The target is a hemerythrin-like metal-binding domain from a gammaproteobacterial protein. The site of interest lies mostly on its helices, where acidic side chains mix with a lysine, histidines, threonines and small hydrophobic patches.

Target sequence: MPLMDWSDAYQLGLPLMDDTHQEFVALVNKTHDANNADFKVLFTELLTHTQAHFDKENQLMVATKFPALGEHQAEHQRVINELKQFKQRVDKGMISFGRAYIKDRLPEWFALHTKTMDSALAVHLQRVNYSA

The binder is a nanobody of 124 residues, and its starting sequence is: QVQLQESGGGLVQTGGSLRLSCKASGRTSSIFLMAWSRQAPGKQREFVASIFKFSGITYYSGSVKGRFTVSRDNAKETVYLQMNDLKPEDSAVYYCAAEKPGSDDDSSSLYDYWGRGTQVTVSS

Structure prediction before any mutation:
């Protein structure tokens, strides 16, 4: 049974966001299930994916003058900093710290962030007729 | 099963360009990331670049960033590696690889599928 179940409740109606979110869920599940050697590489893939995803959303928020830009960008930066700190521990062989983060912190964060902040952004992008 | 077939390798002079292709066939719907790795004689296989199938997010090794570009054509089930400003140290067999979601077991390899490789030789 995977750590995270993708469901239609996570769909926001924008392929740009939905495709990336589905990949995030798949990557978190693969990282959770990985042996220690693969875990290090997959954690780096997860950080890279998340950074690129947040960078794209930040660009969209700026380009469309999203009213909650500041709050959303700050949450993105908080999560990226968190991931980077755990990556440093994982790179030093402290795998259990990374496993706990993947298991205990990321799924709850993703569910809440997607339902709240990303949902607001998706509604805004649809209202300004953005379709990229 | 997924089969990966590389093409486009060859001999090129320093500073030149080559474009590699990797065509995937079979049960390709299970693939979420495709990657390029390379192996020079006497060296370990090393990561070059990757691209996520659906989002198109890319990642590059430091040694090729700015010179190589990975791209995809999902309709053709093909990933490309455009290699510019080639250097002698880029000479290697280039392998296409693919990841599927989930993990089967204690595999020593992160990638679930590998191509047979294509030779790139950069002359001085």
């Amino acid at each position: 049974m995977p750590l995270m179940d993708w469901s239609d409740a996570y769909q926001l109606g924008l392929p740009l966001m939905d495709d990336t979110h589905q990949e995030f869920v798949a990557l978190v599940n693969k990282t959770h299930d990985a042996n220690n050697a693969d875990f290090k590489v997959l954690f780096t893939e997860l950080l890279t994916h998340t950074q690129a995803h947040f960078d794209k959303e930040n660009q969209l928020m700026v380009a469309t003058k999203f009213p909650a830009l500041g709050e959303h960008q700050a949450e993105h930066q908080r999560v990226i900093n968190e991931l980077k700190q755990f990556k440093q521990r994982v790179d030093k062989g402290m795998i259990s710290f990374g496993r706990a983060y993947i298991k205990d912190r990321l799924p709850e964060w993703f569910a809440l962030h997607t339902k709240t902040m990303d949902s607001a952004l998706a509604v805004h992008l649809q209202r300004v007729n953005y379709s990229a | 099963q997924v089969q990966l077939q590389e093409s486009g390798g060859g001999l090129v002079q320093t500073g030149g360009s080559l474009r590699l292709s990797c065509k995937a066939s079979g049960r390709t719907s299970s693939i979420f990331l495709m990657a390029w790795s390379r192996q020079a004689p006497g060296k370990q296989r090393e990561f070059v670049a990757s691209i996520f199938k659906f989002s198109g997010i890319t990642y590059y090794s430091g040694s090729v960033k700015g010179r190589f570009t990975v791209s995809r054509d999902n309709a053709k089930e093909t990933v490309y590696l455009q290699m510019n400003d080639l250097k002698p140290e880029d000479s290697a067999v280039y392998y296409c690889a693919a990841e599927k979601p989930g993990s089967d077991d204690d595999s020593s390899s992160l990638y679930d599928y590998w191509g047979r490789g294509t030779q790139v030789t950069v002359s001085s």

Residues are numbered sequentially along each chain, so the nanobody's positions do not follow an antibody numbering scheme. On the target, the site takes in a helical stretch from Asp19 to Asp33, the loop residues Pro2 and Asn35, and another helical stretch from Asp38 to His53.

Every structure and outcome described here is a computational prediction, and none has been measured. The starting design cannot be placed on the target with any confidence. Each variant is made from the best design so far and compared with it.

## Ile57→Phe

Ile57→Phe, in the binder's CDR2, is expected to make little difference. The substitution trades a branched hydrophobic side chain for a larger aromatic one, but the nanobody's placement is uncertain with either, so there are no reliable contacts to compare. Ile57 stays.

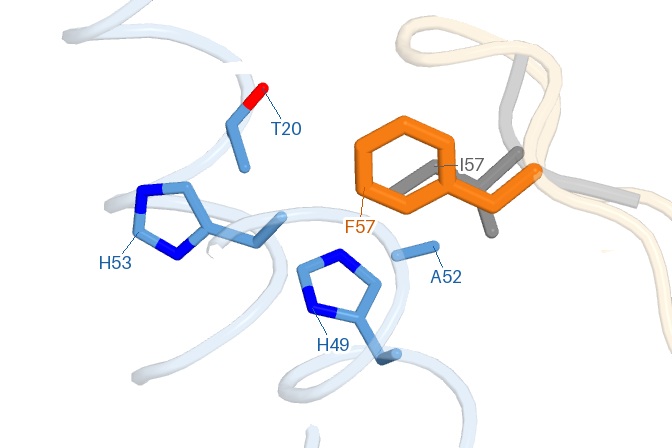
Ile57→Phe near the target's Thr20, His49, Ala52 and His53, with the old side chain in gray, the new one in orange and target residues in blue. Each close-up shows one of several predicted models, with close polar atoms joined by dashes; some don't hold up in repeat predictions, and the text doesn't count them.

## Ser107→Thr

In CDR3, Ser107→Thr is predicted to be neutral. Threonine keeps the hydroxyl and adds a methyl group, yet it makes no consistent contact with the target. The starting design remains the best so far.

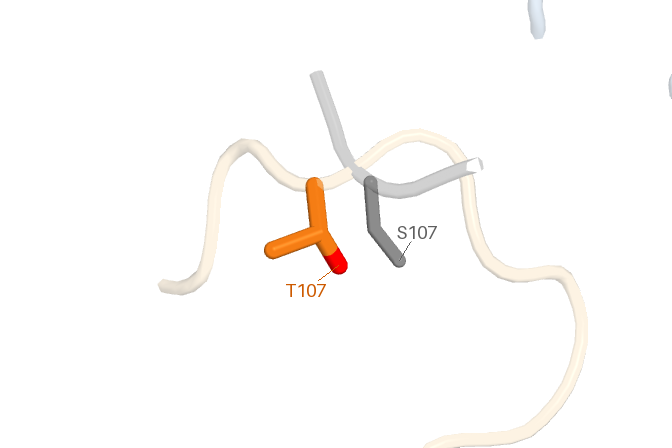
Ser107→Thr, with the old binder laid onto the new pose and no target residue close enough to draw.

## Phe54→Leu

The CDR2 substitution Phe54→Leu is expected to help. Where the phenylalanine design had no dependable placement, Leu54 now rests against the target's Asp19 and Glu23 and forms a backbone hydrogen bond with Glu23.

A hydrophobic residue beside acidic ones may look odd, but acidic side chains have nonpolar carbons behind their charged tips. Leucine, smaller and more flexible than phenylalanine, plausibly fits against these more easily. This variant becomes the best design so far.

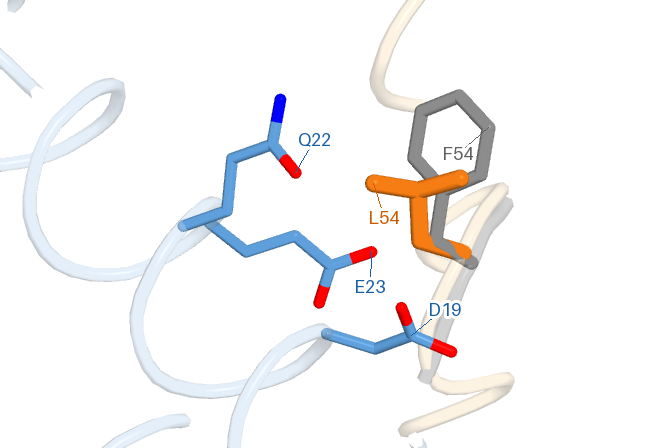
Phe54→Leu beside the target's Asp19, Gln22 and Glu23.

## Ser108→Gly

No real change is expected from Ser108→Gly. This CDR3 position only grazes the target's Asn35 and Asp38, whether it holds serine or glycine. The hydroxyl seems to contribute little, and removing it brings no advantage, so Ser108 is kept.

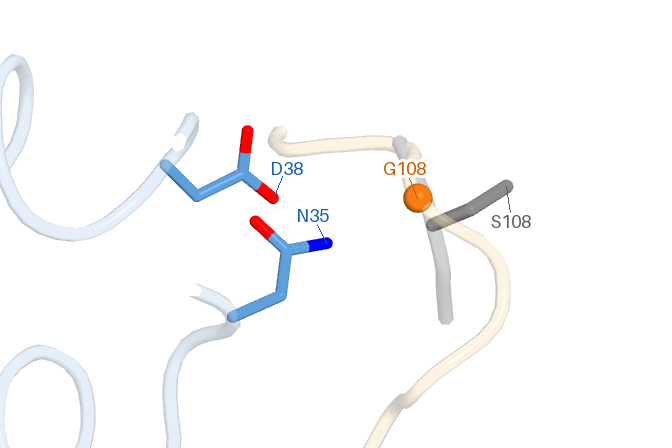
Ser108→Gly near the target's Asn35 and Asp38.

## Ser55→Asn/Tyr59→Phe

Together, the CDR2 substitutions Ser55→Asn/Tyr59→Phe are expected to hurt badly. Beforehand, Ser55 hydrogen bonds to the target's Glu23 through both backbone and side chain, while Tyr59 lies against Thr44 and Thr48. Afterward, the nanobody can no longer be placed reliably.

Asparagine is bulkier than serine and holds its polar groups farther out, which could disrupt the pairing with Glu23. Phenylalanine keeps tyrosine's ring but lacks its hydroxyl. This variant cannot show which change is responsible, and both are dropped.

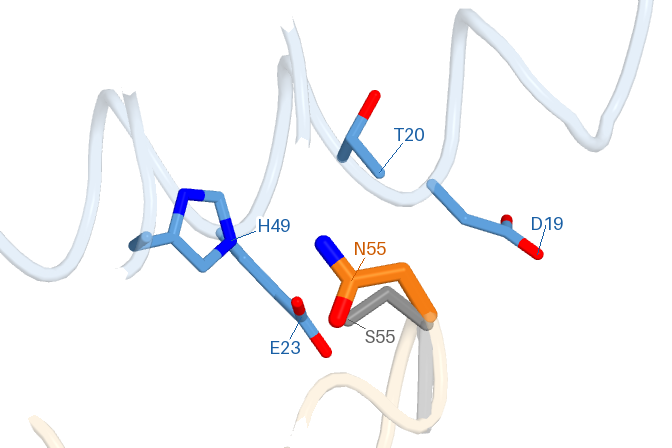
Ser55→Asn near the target's Asp19, Thr20, Glu23 and His49, with the variant laid onto the earlier design's pose.

## Asp106→Lys

Reversing a charge in CDR3 with Asp106→Lys is expected to neither help nor hurt. A lysine might seem attractive for such an acidic site, but neither side chain stays in touch with the target from this position. The new charge apparently has no partner within reach, and Asp106 remains.

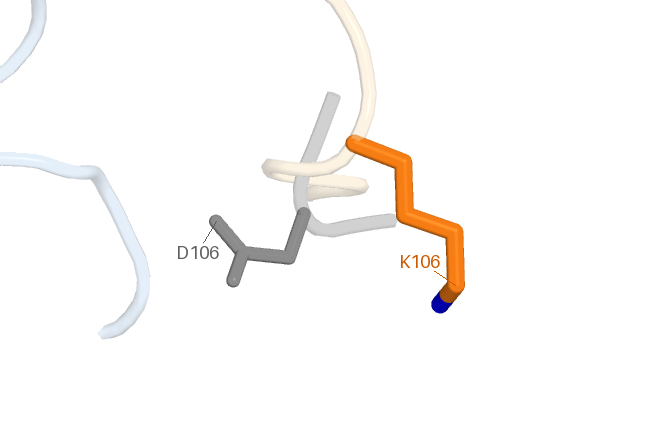
Asp106→Lys, with the old binder laid onto the new pose and no target residue near enough to show.

## Ser55→Tyr

On its own, Ser55→Tyr is expected to hurt a great deal. The design goes from having Ser55 hydrogen bonded to the target's Glu23 to having no trustworthy placement at all.

Tyrosine also carries a hydroxyl, but at the far end of a large ring, where it is unlikely to stand in for serine's. The position probably needs a small residue that can bond at close range. That reading also fits the earlier variant containing asparagine, though it does not prove that asparagine was the cause there. Ser55 is retained.

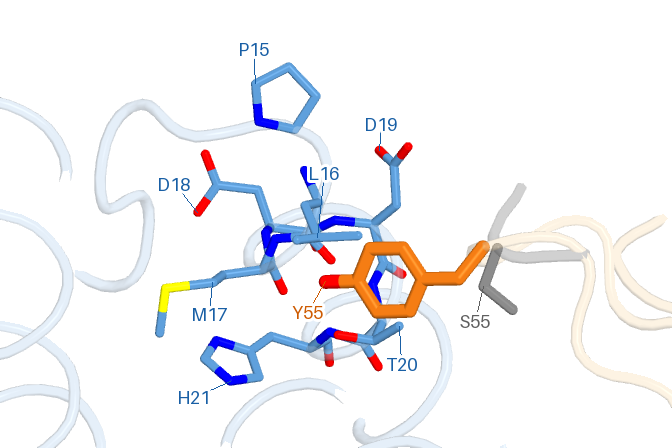
Ser55→Tyr, with the variant laid onto the earlier design's pose and target residues Pro15 through His21 drawn.

## Leu33→Ala

Trimming CDR1 with Leu33→Ala leaves the prediction about where it was. Leu33 only brushes the target's Glu45, and alanine loses that faint contact. Elsewhere, the binder's Leu110 gains a backbone hydrogen bond to the target's Asp38, but there is no net benefit, so the substitution is not carried forward.

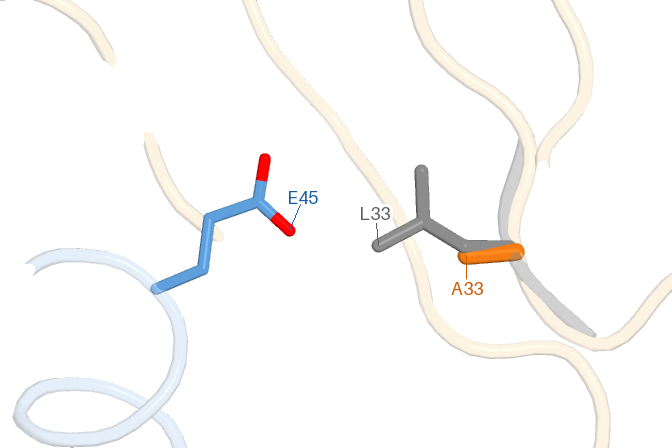
Leu33→Ala near the target's Glu45.

## Phe32→Leu

Next door in CDR1, Phe32→Leu is expected to help. Phe32 lies across the target's Ala26, Leu27 and Lys30, whereas Leu32 sits against Glu23, the residue that the binder's Leu54 and Ser55 already engage.

The smaller side chain may let CDR1 settle more comfortably alongside CDR2. Because it also gives up contacts, however, the contacts alone do not fully explain the gain. Leu32 joins Leu54 in the best design so far.

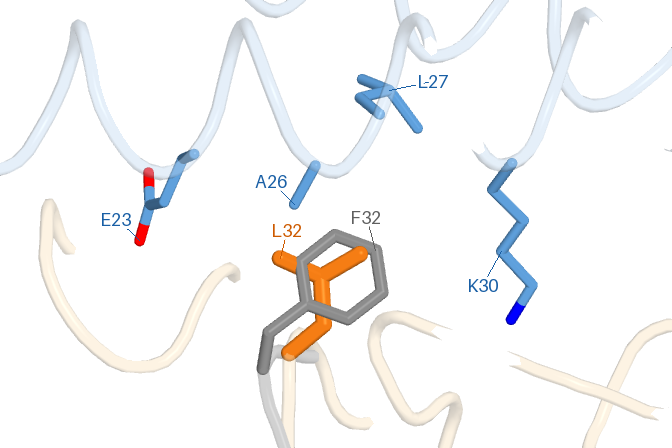
Phe32→Leu with the target's Glu23, Ala26, Leu27 and Lys30.

## Glu99→Asp

Although it removes just one methylene group from CDR3, Glu99→Asp is expected to hurt severely. Glu99 lies along the target's Lys30 and forms a salt bridge with it, while also sitting close to the like-charged Glu45. With aspartate, the predicted placement becomes unreliable.

Reach is a likely explanation. The shorter side chain may be unable to lie along Lys30 or meet its charged tip, yet it still brings a negative charge toward Glu45. The best design so far keeps Glu99.

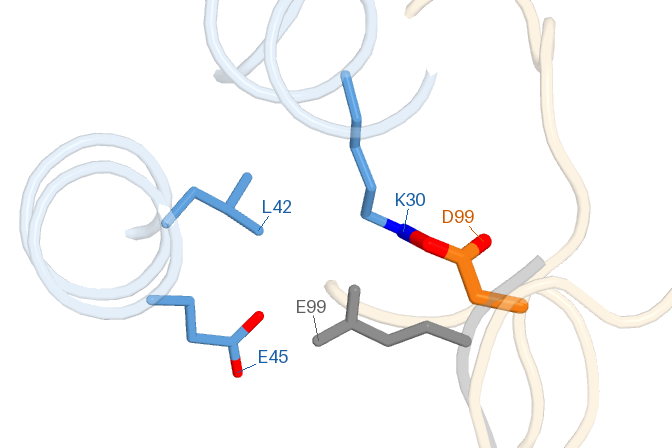
Glu99→Asp among the target's Lys30, Leu42 and Glu45.

## Ser109→Ala

Ser109→Ala, also in CDR3, is predicted to have little effect. Serine and alanine both make only glancing contact with the target's Asp38, which suggests that the hydroxyl is doing little here. Ser109 stays in place.

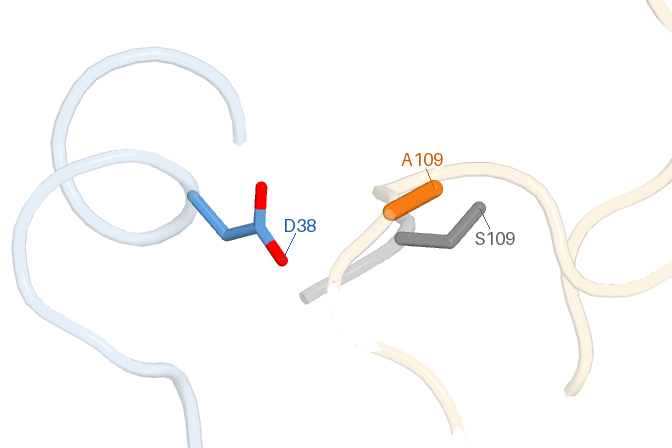
Ser109→Ala next to the target's Asp38.

## Leu54→Phe

Restoring the original CDR2 residue with Leu54→Phe, now with Leu32 present, is expected to hurt substantially. Phenylalanine still touches the target's Asp19 and keeps the backbone hydrogen bond to Glu23, but it loses leucine's close packing against Glu23.

Both comparisons at this position favor leucine. The preference seems to come from shape, since both side chains are hydrophobic and the backbone bond survives the swap. Leu54 is kept.

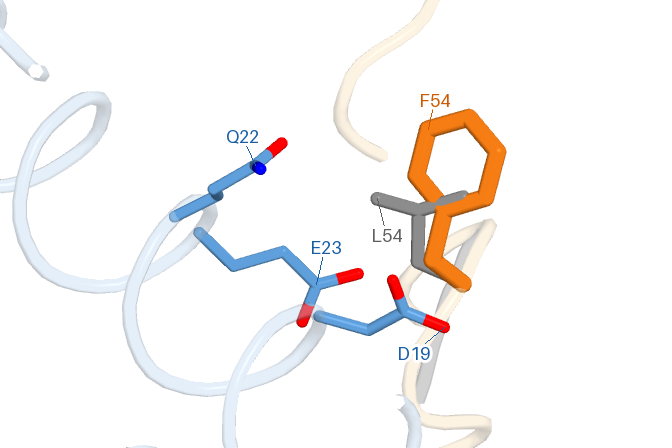
Leu54→Phe beside the target's Asp19, Gln22 and Glu23.

## Pro101→Arg

The CDR3 substitution Pro101→Arg is expected to help. The position itself stays peripheral: proline skims the target's Ala26, and arginine skims Gln22. Firmer contacts appear elsewhere, with the binder's Leu54 now resting against Gln22 and its Ser103 against the target's Asp33.

Proline restricts the backbone, so replacing it may allow the loop, and the nanobody with it, to settle differently. Arginine shows no salt bridge, which suggests that the benefit is indirect. Arg101 is carried forward in the best design so far.

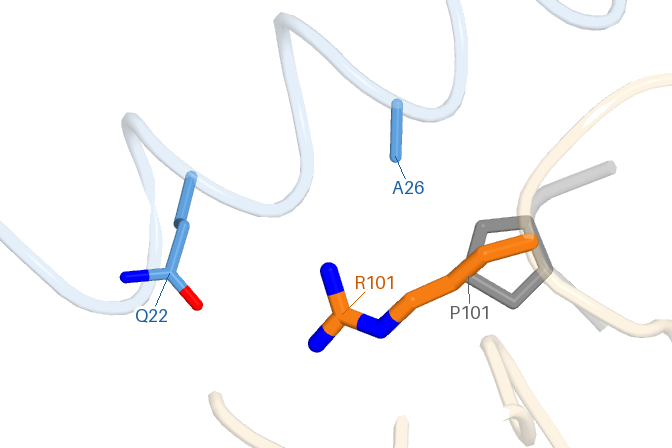
Pro101→Arg near the target's Gln22 and Ala26.

## Leu110→Asn

Making CDR3 more polar with Leu110→Asn is expected to hurt. Leu110 nestles against the target's Val41 and Leu42, a small hydrophobic patch. Asparagine gives up those contacts and hydrogen bonds to Glu45 instead.

The exchange is probably a poor one because polar groups can already bond with water, so a new hydrogen bond often gains less than covering a greasy surface does. Leu110 remains.

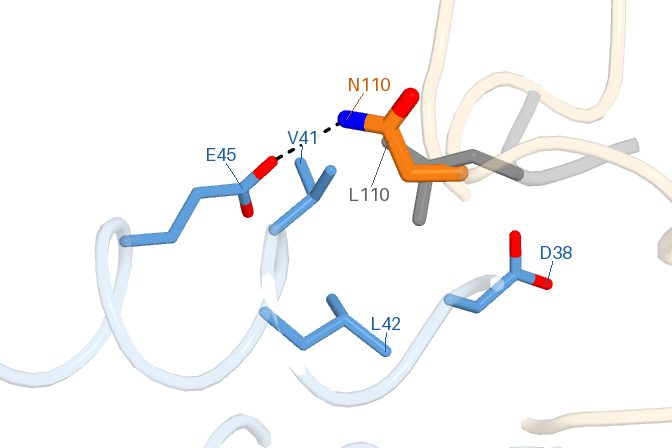
Leu110→Asn with the target's Asp38, Val41, Leu42 and Glu45.

## Tyr59→Phe/Glu99→Arg

Tyr59→Phe/Glu99→Arg, spanning CDR2 and CDR3, is expected to help greatly. At this stage Tyr59 contacts the target's Thr48, while Phe59 covers Thr44 as well, a reasonable match between a nonpolar ring and threonine methyl groups. Arg99 lies along Lys30 as glutamate did, but gives up the salt bridge to that lysine and forms one with Glu45, previously a like-charged neighbor.

The surrounding interface shifts too. The binder's Leu32 gains contact with Ala26, and Ser109 takes over from Lys100 in making a backbone hydrogen bond with the target's Lys30. Phe52 loses its contact with Leu27, and Ser103 its contact with Asp33.

Turning repulsion into attraction at Glu45 is an appealing explanation, and arginine has the length that aspartate lacked. Still, neither substitution is tested alone, so the credit belongs to the pair. Phe59 is evidently tolerated here, which adds to the suspicion that Asn55 caused the earlier setback. Both substitutions enter the best design so far.

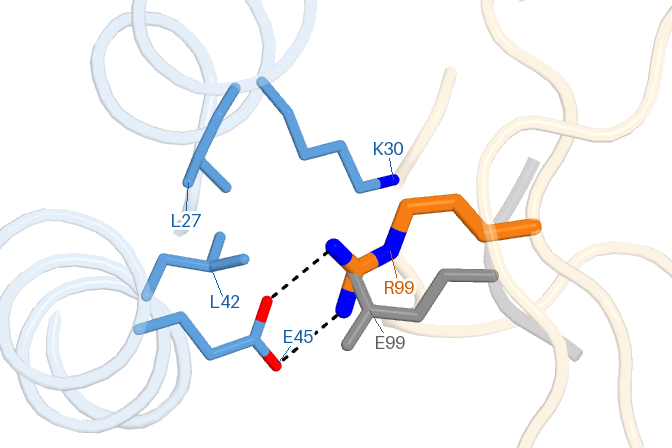
Glu99→Arg among the target's Leu27, Lys30, Leu42 and Glu45.

## Phe52→Val

Shrinking a CDR2 side chain with Phe52→Val is expected to hurt heavily. Phe52 presses against the target's Glu23 and His49, linking the two helical stretches of the site. With valine, no dependable placement remains.

Valine is hydrophobic but probably too short to span that gap. Smaller side chains are favored at positions 32 and 54, but here the bulk appears to be needed, and Phe52 stays.

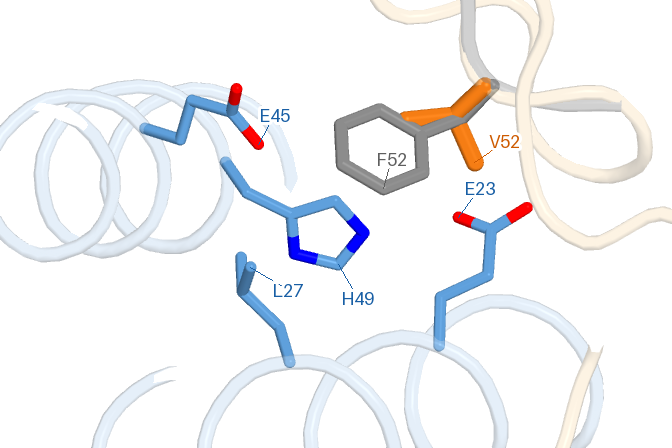
Phe52→Val near the target's Glu23, Leu27, Glu45 and His49, with the variant laid onto the earlier design's pose.

## What this target wants from a binder

The best design overall carries Phe32→Leu/Phe54→Leu/Tyr59→Phe/Glu99→Arg/Pro101→Arg. It is predicted to be far better than the start, and its interface is modelled with confidence.

Final sequence: QVQLQESGGGLVQTGGSLRLSCKASGRTSSILLMAWSRQAPGKQREFVASIFKLSGITFYSGSVKGRFTVSRDNAKETVYLQMNDLKPEDSAVYYCAARKRGSDDDSSSLYDYWGRGTQVTVSS

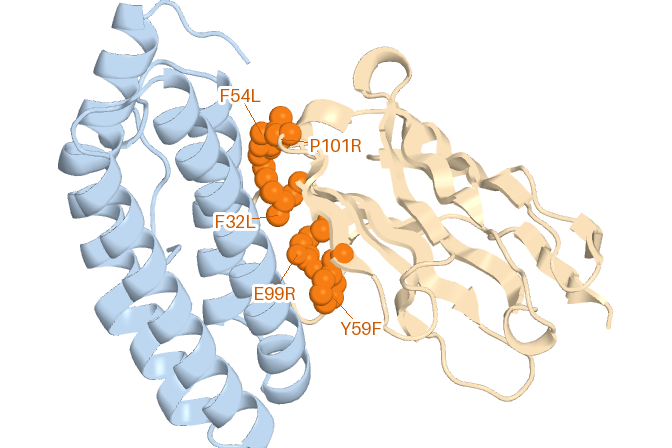
The whole final complex, with the target in pale blue, the binder in pale orange and the side chains that differ from the start as orange spheres.

The predictions favor a binder that closely surrounds the target's Glu23. Leucines at binder positions 32 and 54 sit against it and extend to Ala26 and Asp19, respectively. A small serine at 55 hydrogen bonds to it, and a large aromatic ring at 52 bridges from it to His49.

Along the other helical stretch, the favored contacts are mostly nonpolar: the binder's Ile57 against His49 and Ala52, Phe59 against Thr44 and Thr48, and Leu110 against Asp38 and Leu42. Position 99 appears to need a long side chain that can lie along Lys30, and the best design uses an arginine, introduced together with Phe59, that also pairs with Glu45. Ser109 adds a backbone hydrogen bond with Lys30, and arginine is preferred to proline at 101, probably for indirect reasons.

The predictions argue against phenylalanine at 32 or 54, bulk at 55, short side chains at 52 or 99, and a polar replacement for Leu110. The substitutions tried at 33 and at 106 through 109, where side chains contact the target faintly or not at all, make little difference. What the predictions reward most is a close fit around Glu23, cover for the small nonpolar patches, and charge placed where it can reach a partner.